# Fitting a nanobody to the helical face of AhpD

A tyrosine sits on a helix at the heart of this site on the alkylhydroperoxidase AhpD core, our target. A lysine and several arginines follow it along the helix, with an acidic loop and a hydrophobic patch nearby. All structures and binding outcomes here come from computation, not measurement.

Target sequence: MSTEPNTTDTAATRNPEEPPRLDWTEPAPDLYKAMVRLDRVAREGVDPVLLELVKIRASQLNRCAFCLDMHSKDALAAGESVERIVQLSAWQESRHFYTAKEIAALELTEAVTVLTDGFVPDEVYARARAAFDETELARLVGAIIVINAWNRFGVTFRLTPGHYTPGQYQHAH

Starting nanobody: DVQLQESGGGLVQAGGSLRLSCAASGSISRMFYMGWWRQAPGKEREFVARIIWFGMTFLADSVKGRFTISIDSAENTLALQMNRLKPEDTAVYYCFADIDREYWGQGTQVTVSS

A model of the two together, with the target as the first chain:
């Protein structure tokens, strides 16, 4: 990627990148480490393929470009299809791309993320409870909360998307 | 426990490049961040670069645009690519990791001649 705007003075020049407002993990390292610990606990025992869909969908809803860069690349690196990723924003019309368990998780993700627009409806909760046991469901809700928290840091501090490179340790979980 | 071992230091002319490596004896998959600090003779240790768990990087103003930090989790190593080196970059460079606690390497000498 170019770091010099003038080096792309040709027929198609992309807009320049903007720096983040603050690299928040530097002044608050204990907060950052606490977030990482919570993330690790919340994902334990939840299907990692399903969880990447949840993370992408939540990031779309919160419009966190930094998180979309990361999680779409992680999903692709783990073997996810471009089609399933692209269809997430329209999953209600694309149900045949997903399992019933994945759909239940996506419904829950919508409700928990856009919480005050209907809270978590009984039917959404019932479908989630049918698809996930008590431990899985608690962990899934935790993971939804955690990605929402990461999204809010990313949007608030305007973290710059486009530079994420998938790491092997993302696959180890 | 984790042990950190730096390599790749040496003597280079101004304008040249070096690539430092930091090999970890234990897994770095659960690190919070890793980075590089340096210490020139008669000066205090100063921050150079760091990378956090999800790959976001931070560089000191004095090295932005010239240095790049990266991690290779398959090889369990941290790297620092140093381009357009200046005499002011002459220092002992230390690898640092925060995993379950803080770990420091022994350091590797970088000398940039005029």

Residues are numbered sequentially along each chain, not by an antibody scheme. Each candidate is made from, and compared with, the baseline, meaning the best design so far. Changes are always in the binder, whose binding loops are CDR1, CDR2 and CDR3.

## The basic helix and its surroundings

We begin with D98K in CDR3, where Asp98 forms a salt bridge with target Lys33. If this change is introduced, the predicted verdict is a large impairment of binding. The candidate has no reliable docked position, so there are no new contacts to inspect. The likely cause is that an attraction becomes a repulsion between lysines. Asp98 stays.

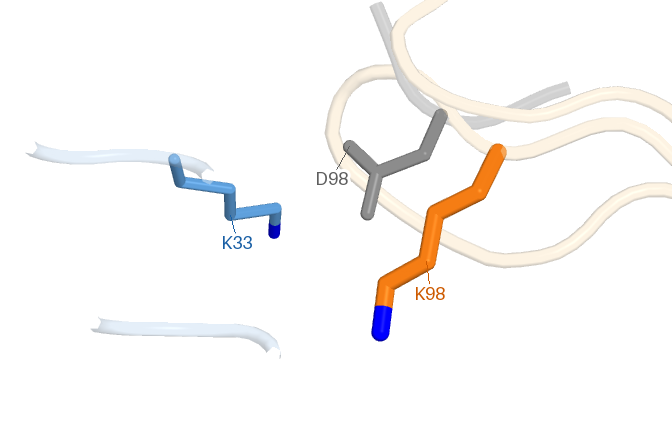
D98K beside target Lys33, with the old side chain in gray, the new one in orange and the target in blue. In every panel, a dashed line is a polar contact in that particular model; the discussion ignores those that don't recur across predictions.

F32Q alters CDR1, where Phe32 rests against target Lys33, Val36 and Arg37 and makes a backbone hydrogen bond to target Tyr32. When it is introduced, predicted binding is essentially unchanged. Gln32 keeps the backbone bond and the Val36 contact and hydrogen-bonds to target Arg40, while binder Tyr33 settles against the helix. These gains may offset the lost packing, suggesting that the phenyl ring is dispensable. The baseline stands.

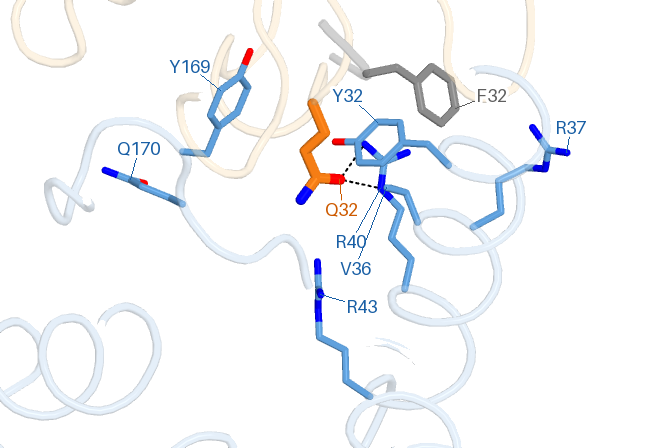
F32Q with target Tyr32, Val36, Arg37 and Arg40.

R50D and F54I come together in CDR2. Arg50 hydrogen-bonds to target Thr25 and touches Glu26, while Phe54 lies against target Met70 and Trp150. This candidate is predicted to underperform the baseline badly and is dropped. It cannot be placed on the target with confidence. An aspartate beside the acidic loop could be repelled, and isoleucine could fit the hydrophobic patch poorly, but the effects cannot be separated.

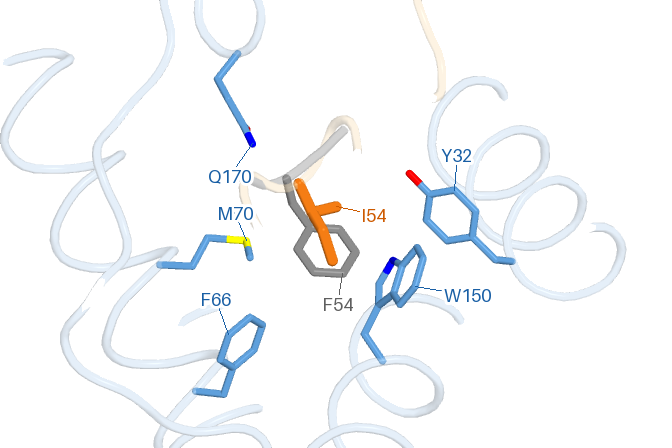
F54I, overlaid on the baseline pose, near target Phe66, Met70 and Trp150.

F32D puts an acid in place of the ring that lies along target Lys33, Val36 and Arg37. In this variant, the binder's modelled hold is weaker. Asp32 keeps the backbone bond and forms a salt bridge with target Arg40, but unlike glutamine it loses Val36. Stripping water from a charge beside that nonpolar residue may cost more than the bridge repays. The change is discarded.

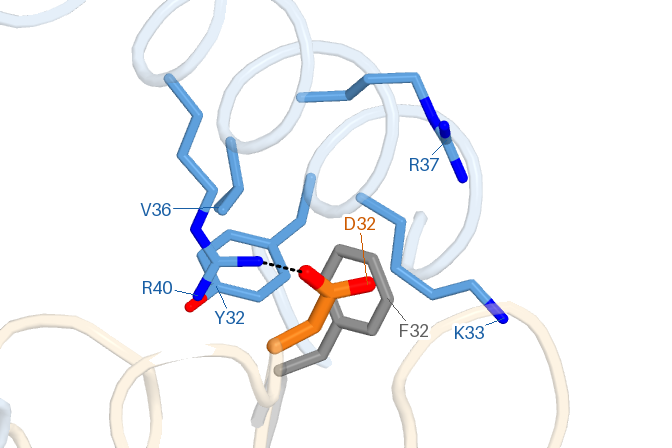
F32D with target Tyr32, Lys33, Val36, Arg37 and Arg40.

The next candidate combines F32A, which removes that same ring, with F58Y in CDR2, where Phe58 touches target Asp23. The model's output is improved binding. Ala32 keeps the backbone bond and tucks against target Tyr32, Lys33 and Val36, and binder Tyr33 gains contacts with target Thr25, Pro29 and Tyr32. Tyr58 adds packing with target Glu26 and a hydrogen bond to Thr25. Closer seating on the helix, a hydroxyl suited to the polar loop, or both could be responsible. Both changes enter the baseline.

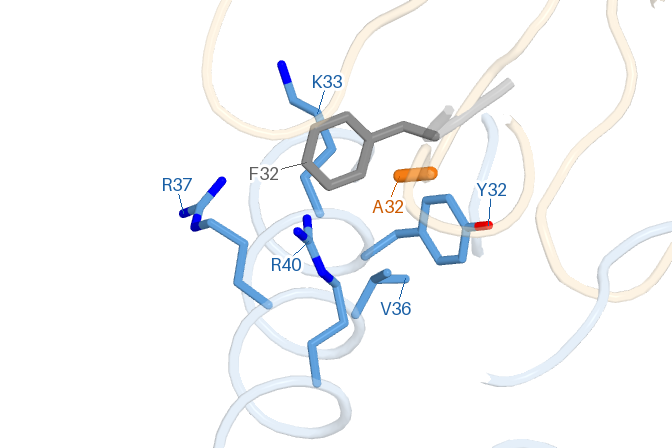
F32A with target Tyr32, Lys33, Val36 and Arg37.

R30D reverses a charge in CDR1. Arg30 makes a backbone hydrogen bond to target Arg40 and lies against it, bringing like charges close together. The change is a predicted gain for binding. Asp30 still touches Arg40, although the hydrogen bond goes and no salt bridge appears. Relief of repulsion is therefore the simplest reading, and Asp30 is carried forward.

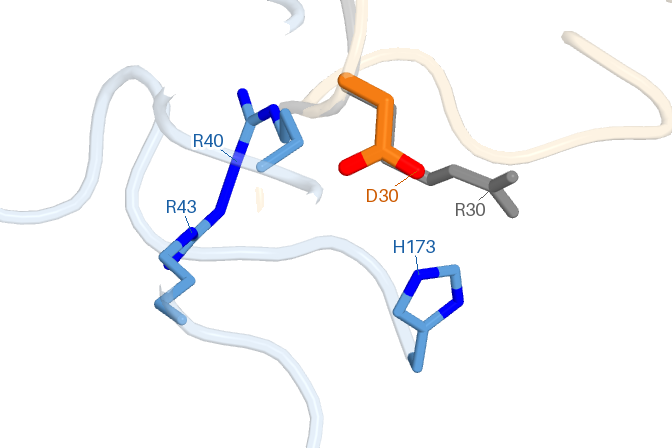
R30D near target Arg40 and Arg43.

## The edges of the interface

S29V and D100M alter CDR1 and CDR3 at once. Ser29 contacts target Tyr169, and Asp100 only grazes target Arg37. If both are introduced, the computed verdict is a severe impairment. Val29 makes no lasting contact, while Met100 lies against Arg37. Losing the Tyr169 contact or a negative charge near the basic helix may matter, but these modest differences do not explain so large a drop. Neither change is kept.

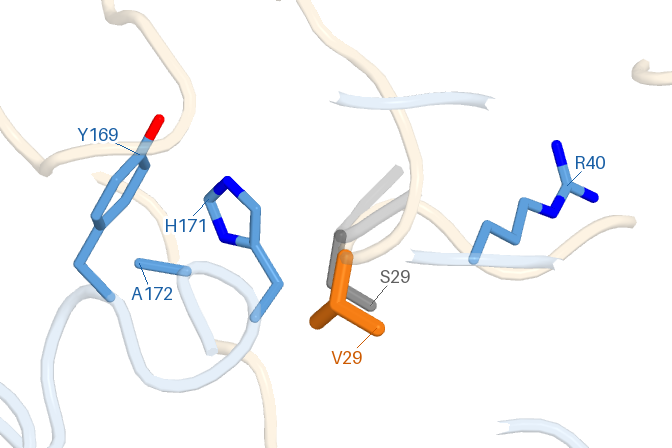
S29V near target Arg40 and Tyr169.

Y58F is paired with I99L. Tyr58 now hydrogen-bonds to target Asp23 and packs against both Asp23 and Glu26, while Ile99 in CDR3 meets target Val36 and Arg37. When the pair is introduced, predicted binding stays about the same. Phe58 retains the packing without the hydrogen bond, and Leu99 adds contact with target Lys33 and a backbone bond to Arg37. Either both changes are mild or they cancel. The baseline keeps Tyr58 and Ile99.

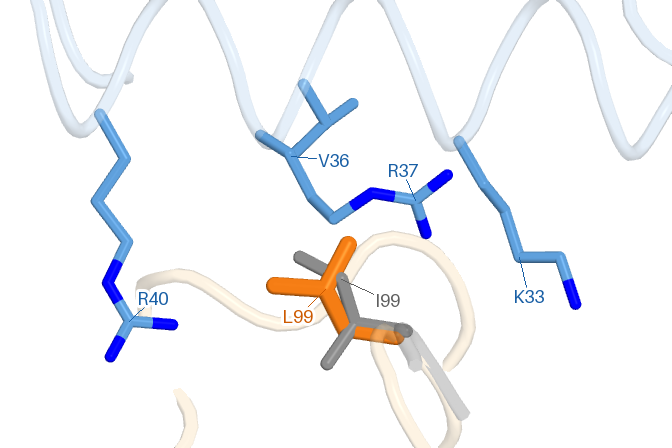
I99L with target Lys33, Val36, Arg37 and Arg40.

## Around the target's Tyr32

I52A shortens a CDR2 side chain that leans on target Tyr32. The binder carrying it is predicted to fall far short of the baseline. Ala52 still touches the tyrosine, but binder Arg50 loses a salt bridge to target Glu26, and binder Trp53 loses contact with target Asp39. Isoleucine's bulk probably fills space and braces its neighbours, a reminder that touching a residue is different from fitting it well. Ile52 stays.

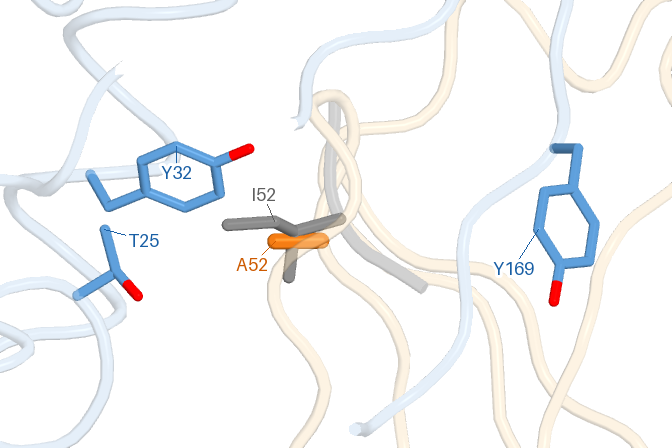
I52A with target Thr25, Tyr32 and Tyr169.

A32Y and I52V enlarge one side chain and trim another. Binder Ala32 and Ile52 both touch target Tyr32, and the alanine also meets target Lys33 and Val36. In this variant, the predicted hold is weaker. The new tyrosine keeps the backbone bond and reaches target Arg37 but no longer packs against target Tyr32, while Val52 touches target Thr25 and Tyr32. Either change could loosen the fit around the central ring, and both are set aside.

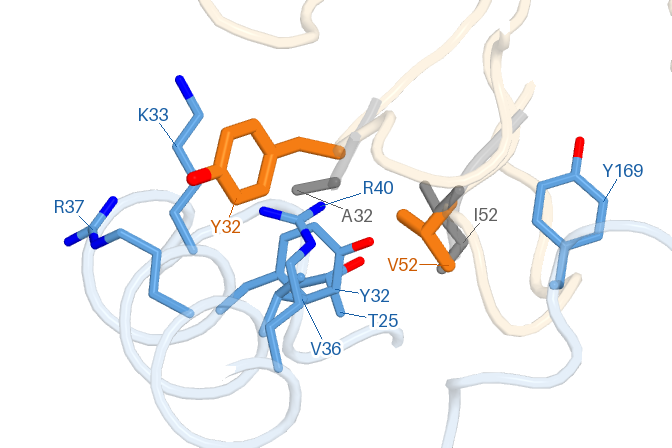
A32Y and I52V with target Thr25, Tyr32, Lys33, Val36 and Arg37.

Y33A comes with I52T. Binder Tyr33 hydrogen-bonds to the backbone of target Thr25 and covers target Pro29, Tyr32 and Lys33, while Ile52 also meets target Tyr32. The model returns greatly impaired binding. Ala33 has no stable contact, and Thr52 still touches the tyrosine, though binder Trp53 stops packing against it. Removing a ring and adding a polar group plausibly erode the same nonpolar cluster, in unknown proportions. The baseline is retained.

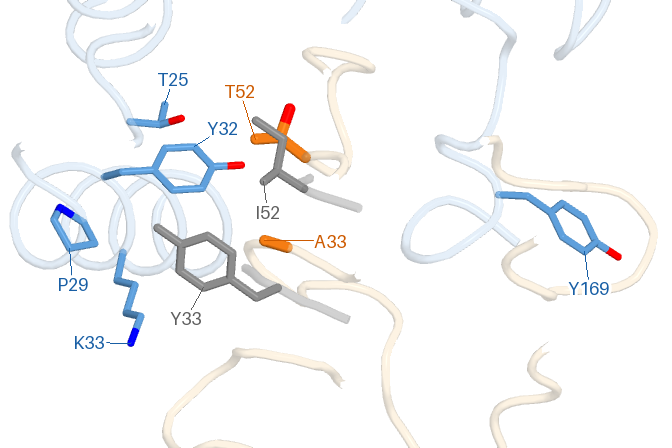
Y33A and I52T with target Thr25, Pro29, Tyr32 and Lys33.

## From the arginines to the hydrophobic patch

D30N and W53I are tried together. Asp30 rests on target Arg40. Trp53 makes a backbone hydrogen bond to target Tyr32 and spreads across target Tyr32, Val36, Asp39, Trp150 and Tyr169. The pair is a computed gain for binding and joins the baseline.

Asn30 adds a backbone bond to target Arg40 and a hydrogen bond to Arg43. Ile53 keeps the backbone bond and the packing with target Tyr32, Val36 and Trp150, giving up Asp39 and Tyr169. A neutral amide may suit the arginines, and a compact hydrophobe may seat more easily than tryptophan, but neither can be credited alone.

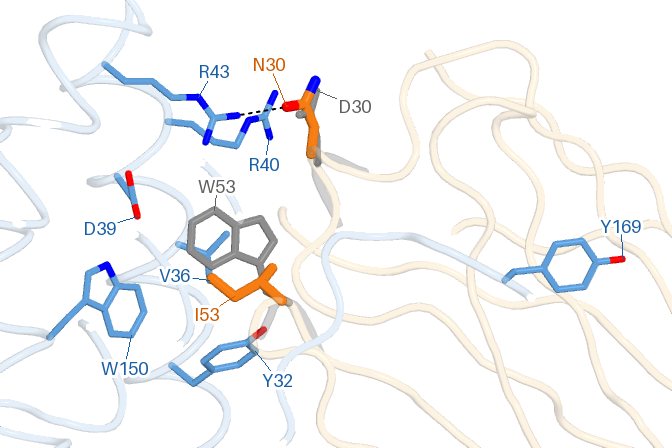
D30N and W53I with target Tyr32, Val36, Arg40, Arg43 and Trp150.

N30D is combined with F54V. Asn30 bonds to target Arg40 and Arg43, and Phe54 now nestles among target Trp24, Phe66, Met70 and Trp150. If these changes are made, binding is expected to suffer heavily. The binder shifts, Asp30 forms a salt bridge with Arg43, and Val54 reaches only Phe66 and Met70. Binder Ile53 also loses Trp150. Since aspartate served well at position 30 earlier, the smaller residue at 54 is the likelier cause, though it is not tested alone. Neither is adopted.

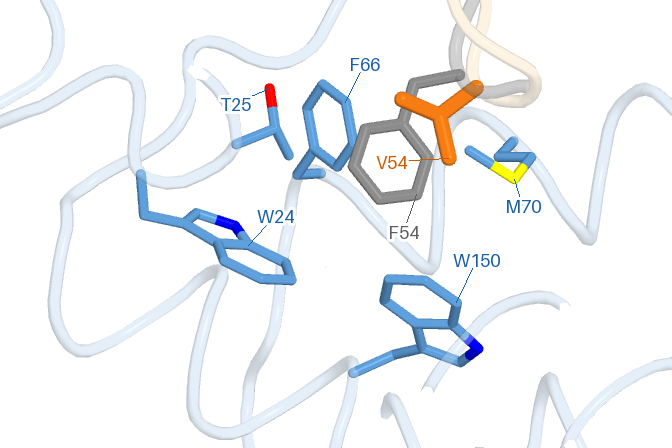
F54V with target Trp24, Phe66, Met70 and Trp150.

A32W and F54I replace the alanine against target Tyr32, Lys33 and Val36 and the ring in the hydrophobic patch. When they are introduced, predicted binding is sharply weakened. No dependable arrangement of the complex emerges, so contacts offer no explanation. Tryptophan may crowd the helix, and isoleucine lacks phenylalanine's broad, flat face. The candidate is dropped.

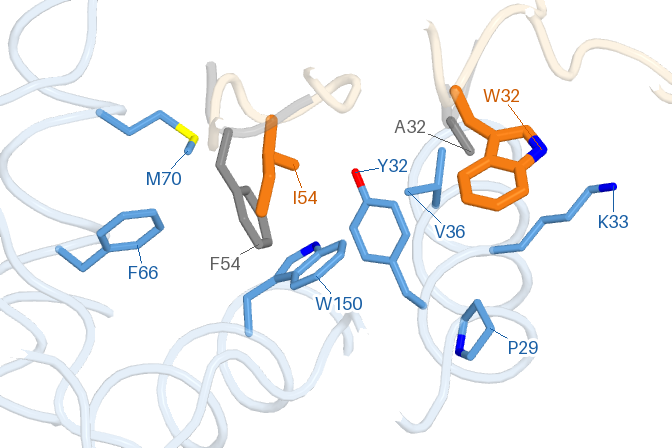
A32W and F54I with target Tyr32, Val36, Phe66, Met70 and Trp150.

A32F and Y58F restore two starting residues. Ala32 sits against the helix, while Tyr58 hydrogen-bonds to target Asp23 and touches Glu26. This binder is predicted to underperform the baseline. Its position shifts, Phe32 trades packing against target Tyr32 for Arg37, and Phe58 keeps only Glu26. Binder Asn30 also loses its bond to target Arg43. This agrees with the earlier gain from the opposite changes, again without separating their roles. Ala32 and Tyr58 stay.

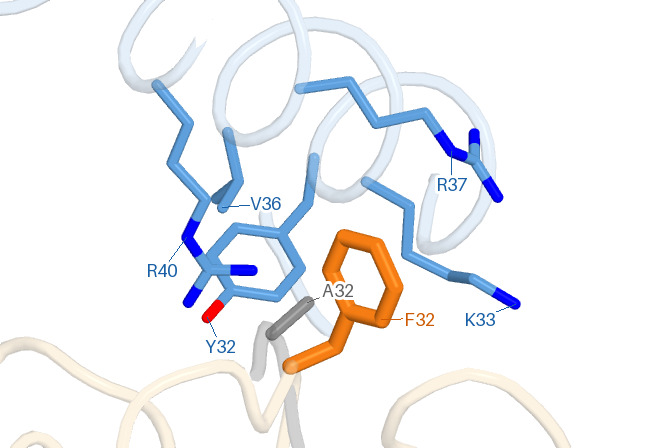
A32F with target Tyr32, Lys33, Val36, Arg37 and Arg40.

F54R is paired with D100L. Phe54 contacts target Trp24, Phe66, Met70 and Trp150, whereas Asp100 just brushes target Arg37. The pair is a large predicted loss for binding and is not kept. The model finds no convincing placement. Forcing a charge into the hydrophobic patch is a likely cause, but the other candidate lacking Asp100 also fares badly, so that change may contribute.

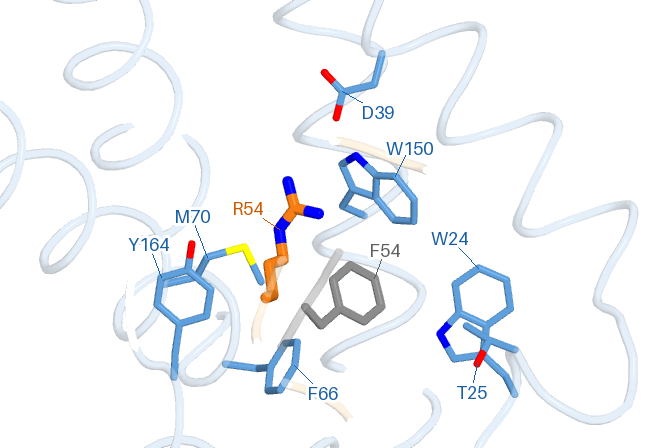
F54R, overlaid on the baseline pose, near target Trp24, Phe66, Met70 and Trp150.

## The whole interface

The best design carries R30N, F32A, W53I and F58Y, with position 30 reached by way of aspartate. It is predicted to bind far better than the starting nanobody, and its interface is modelled with confidence.

Final nanobody: DVQLQESGGGLVQAGGSLRLSCAASGSISNMAYMGWWRQAPGKEREFVARIIIFGMTYLADSVKGRFTISIDSAENTLALQMNRLKPEDTAVYYCFADIDREYWGQGTQVTVSS

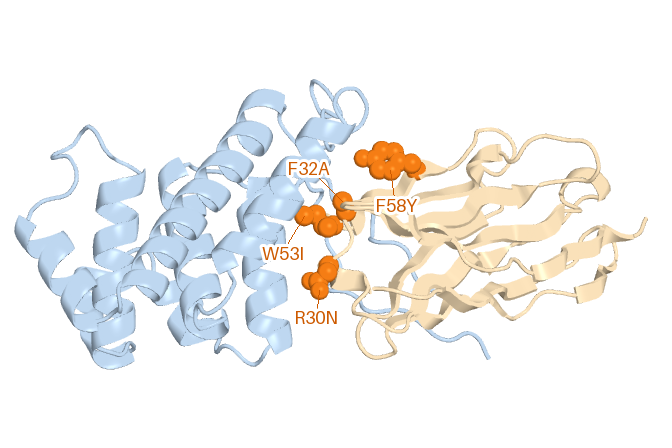
The final complex, with the target in pale blue, the binder in pale orange and the side chains that differ from the start as orange spheres.

The predictions favor a binder that fits closely around target Tyr32. Binder positions 32 and 53 hold it through backbone hydrogen bonds, while Ala32, Tyr33, Ile52 and Ile53 pack against it. The best combination has a small residue at 32, a ring at 33 and branched hydrophobes at 52 and 53. Beside them, Phe54 covers the hydrophobic patch. Every candidate replacing it fares far worse, although each also carries a second change.

Around this core, the predictions favor complementary polar groups: Asp98 facing target Lys33, asparagine or aspartate at 30 facing target Arg40 and Arg43, and Arg50 and Tyr58 facing the acidic loop. Position 99 appears to accept isoleucine or leucine against the helix.

The clearest things to avoid, each predicted from a single change, are a positive charge at binder position 30 or 98, aspartate at 32 and alanine at 52. Paired changes argue more tentatively against large rings at 32, an acid at 50, and giving up Ser29, Tyr33, Phe54 or Asp100.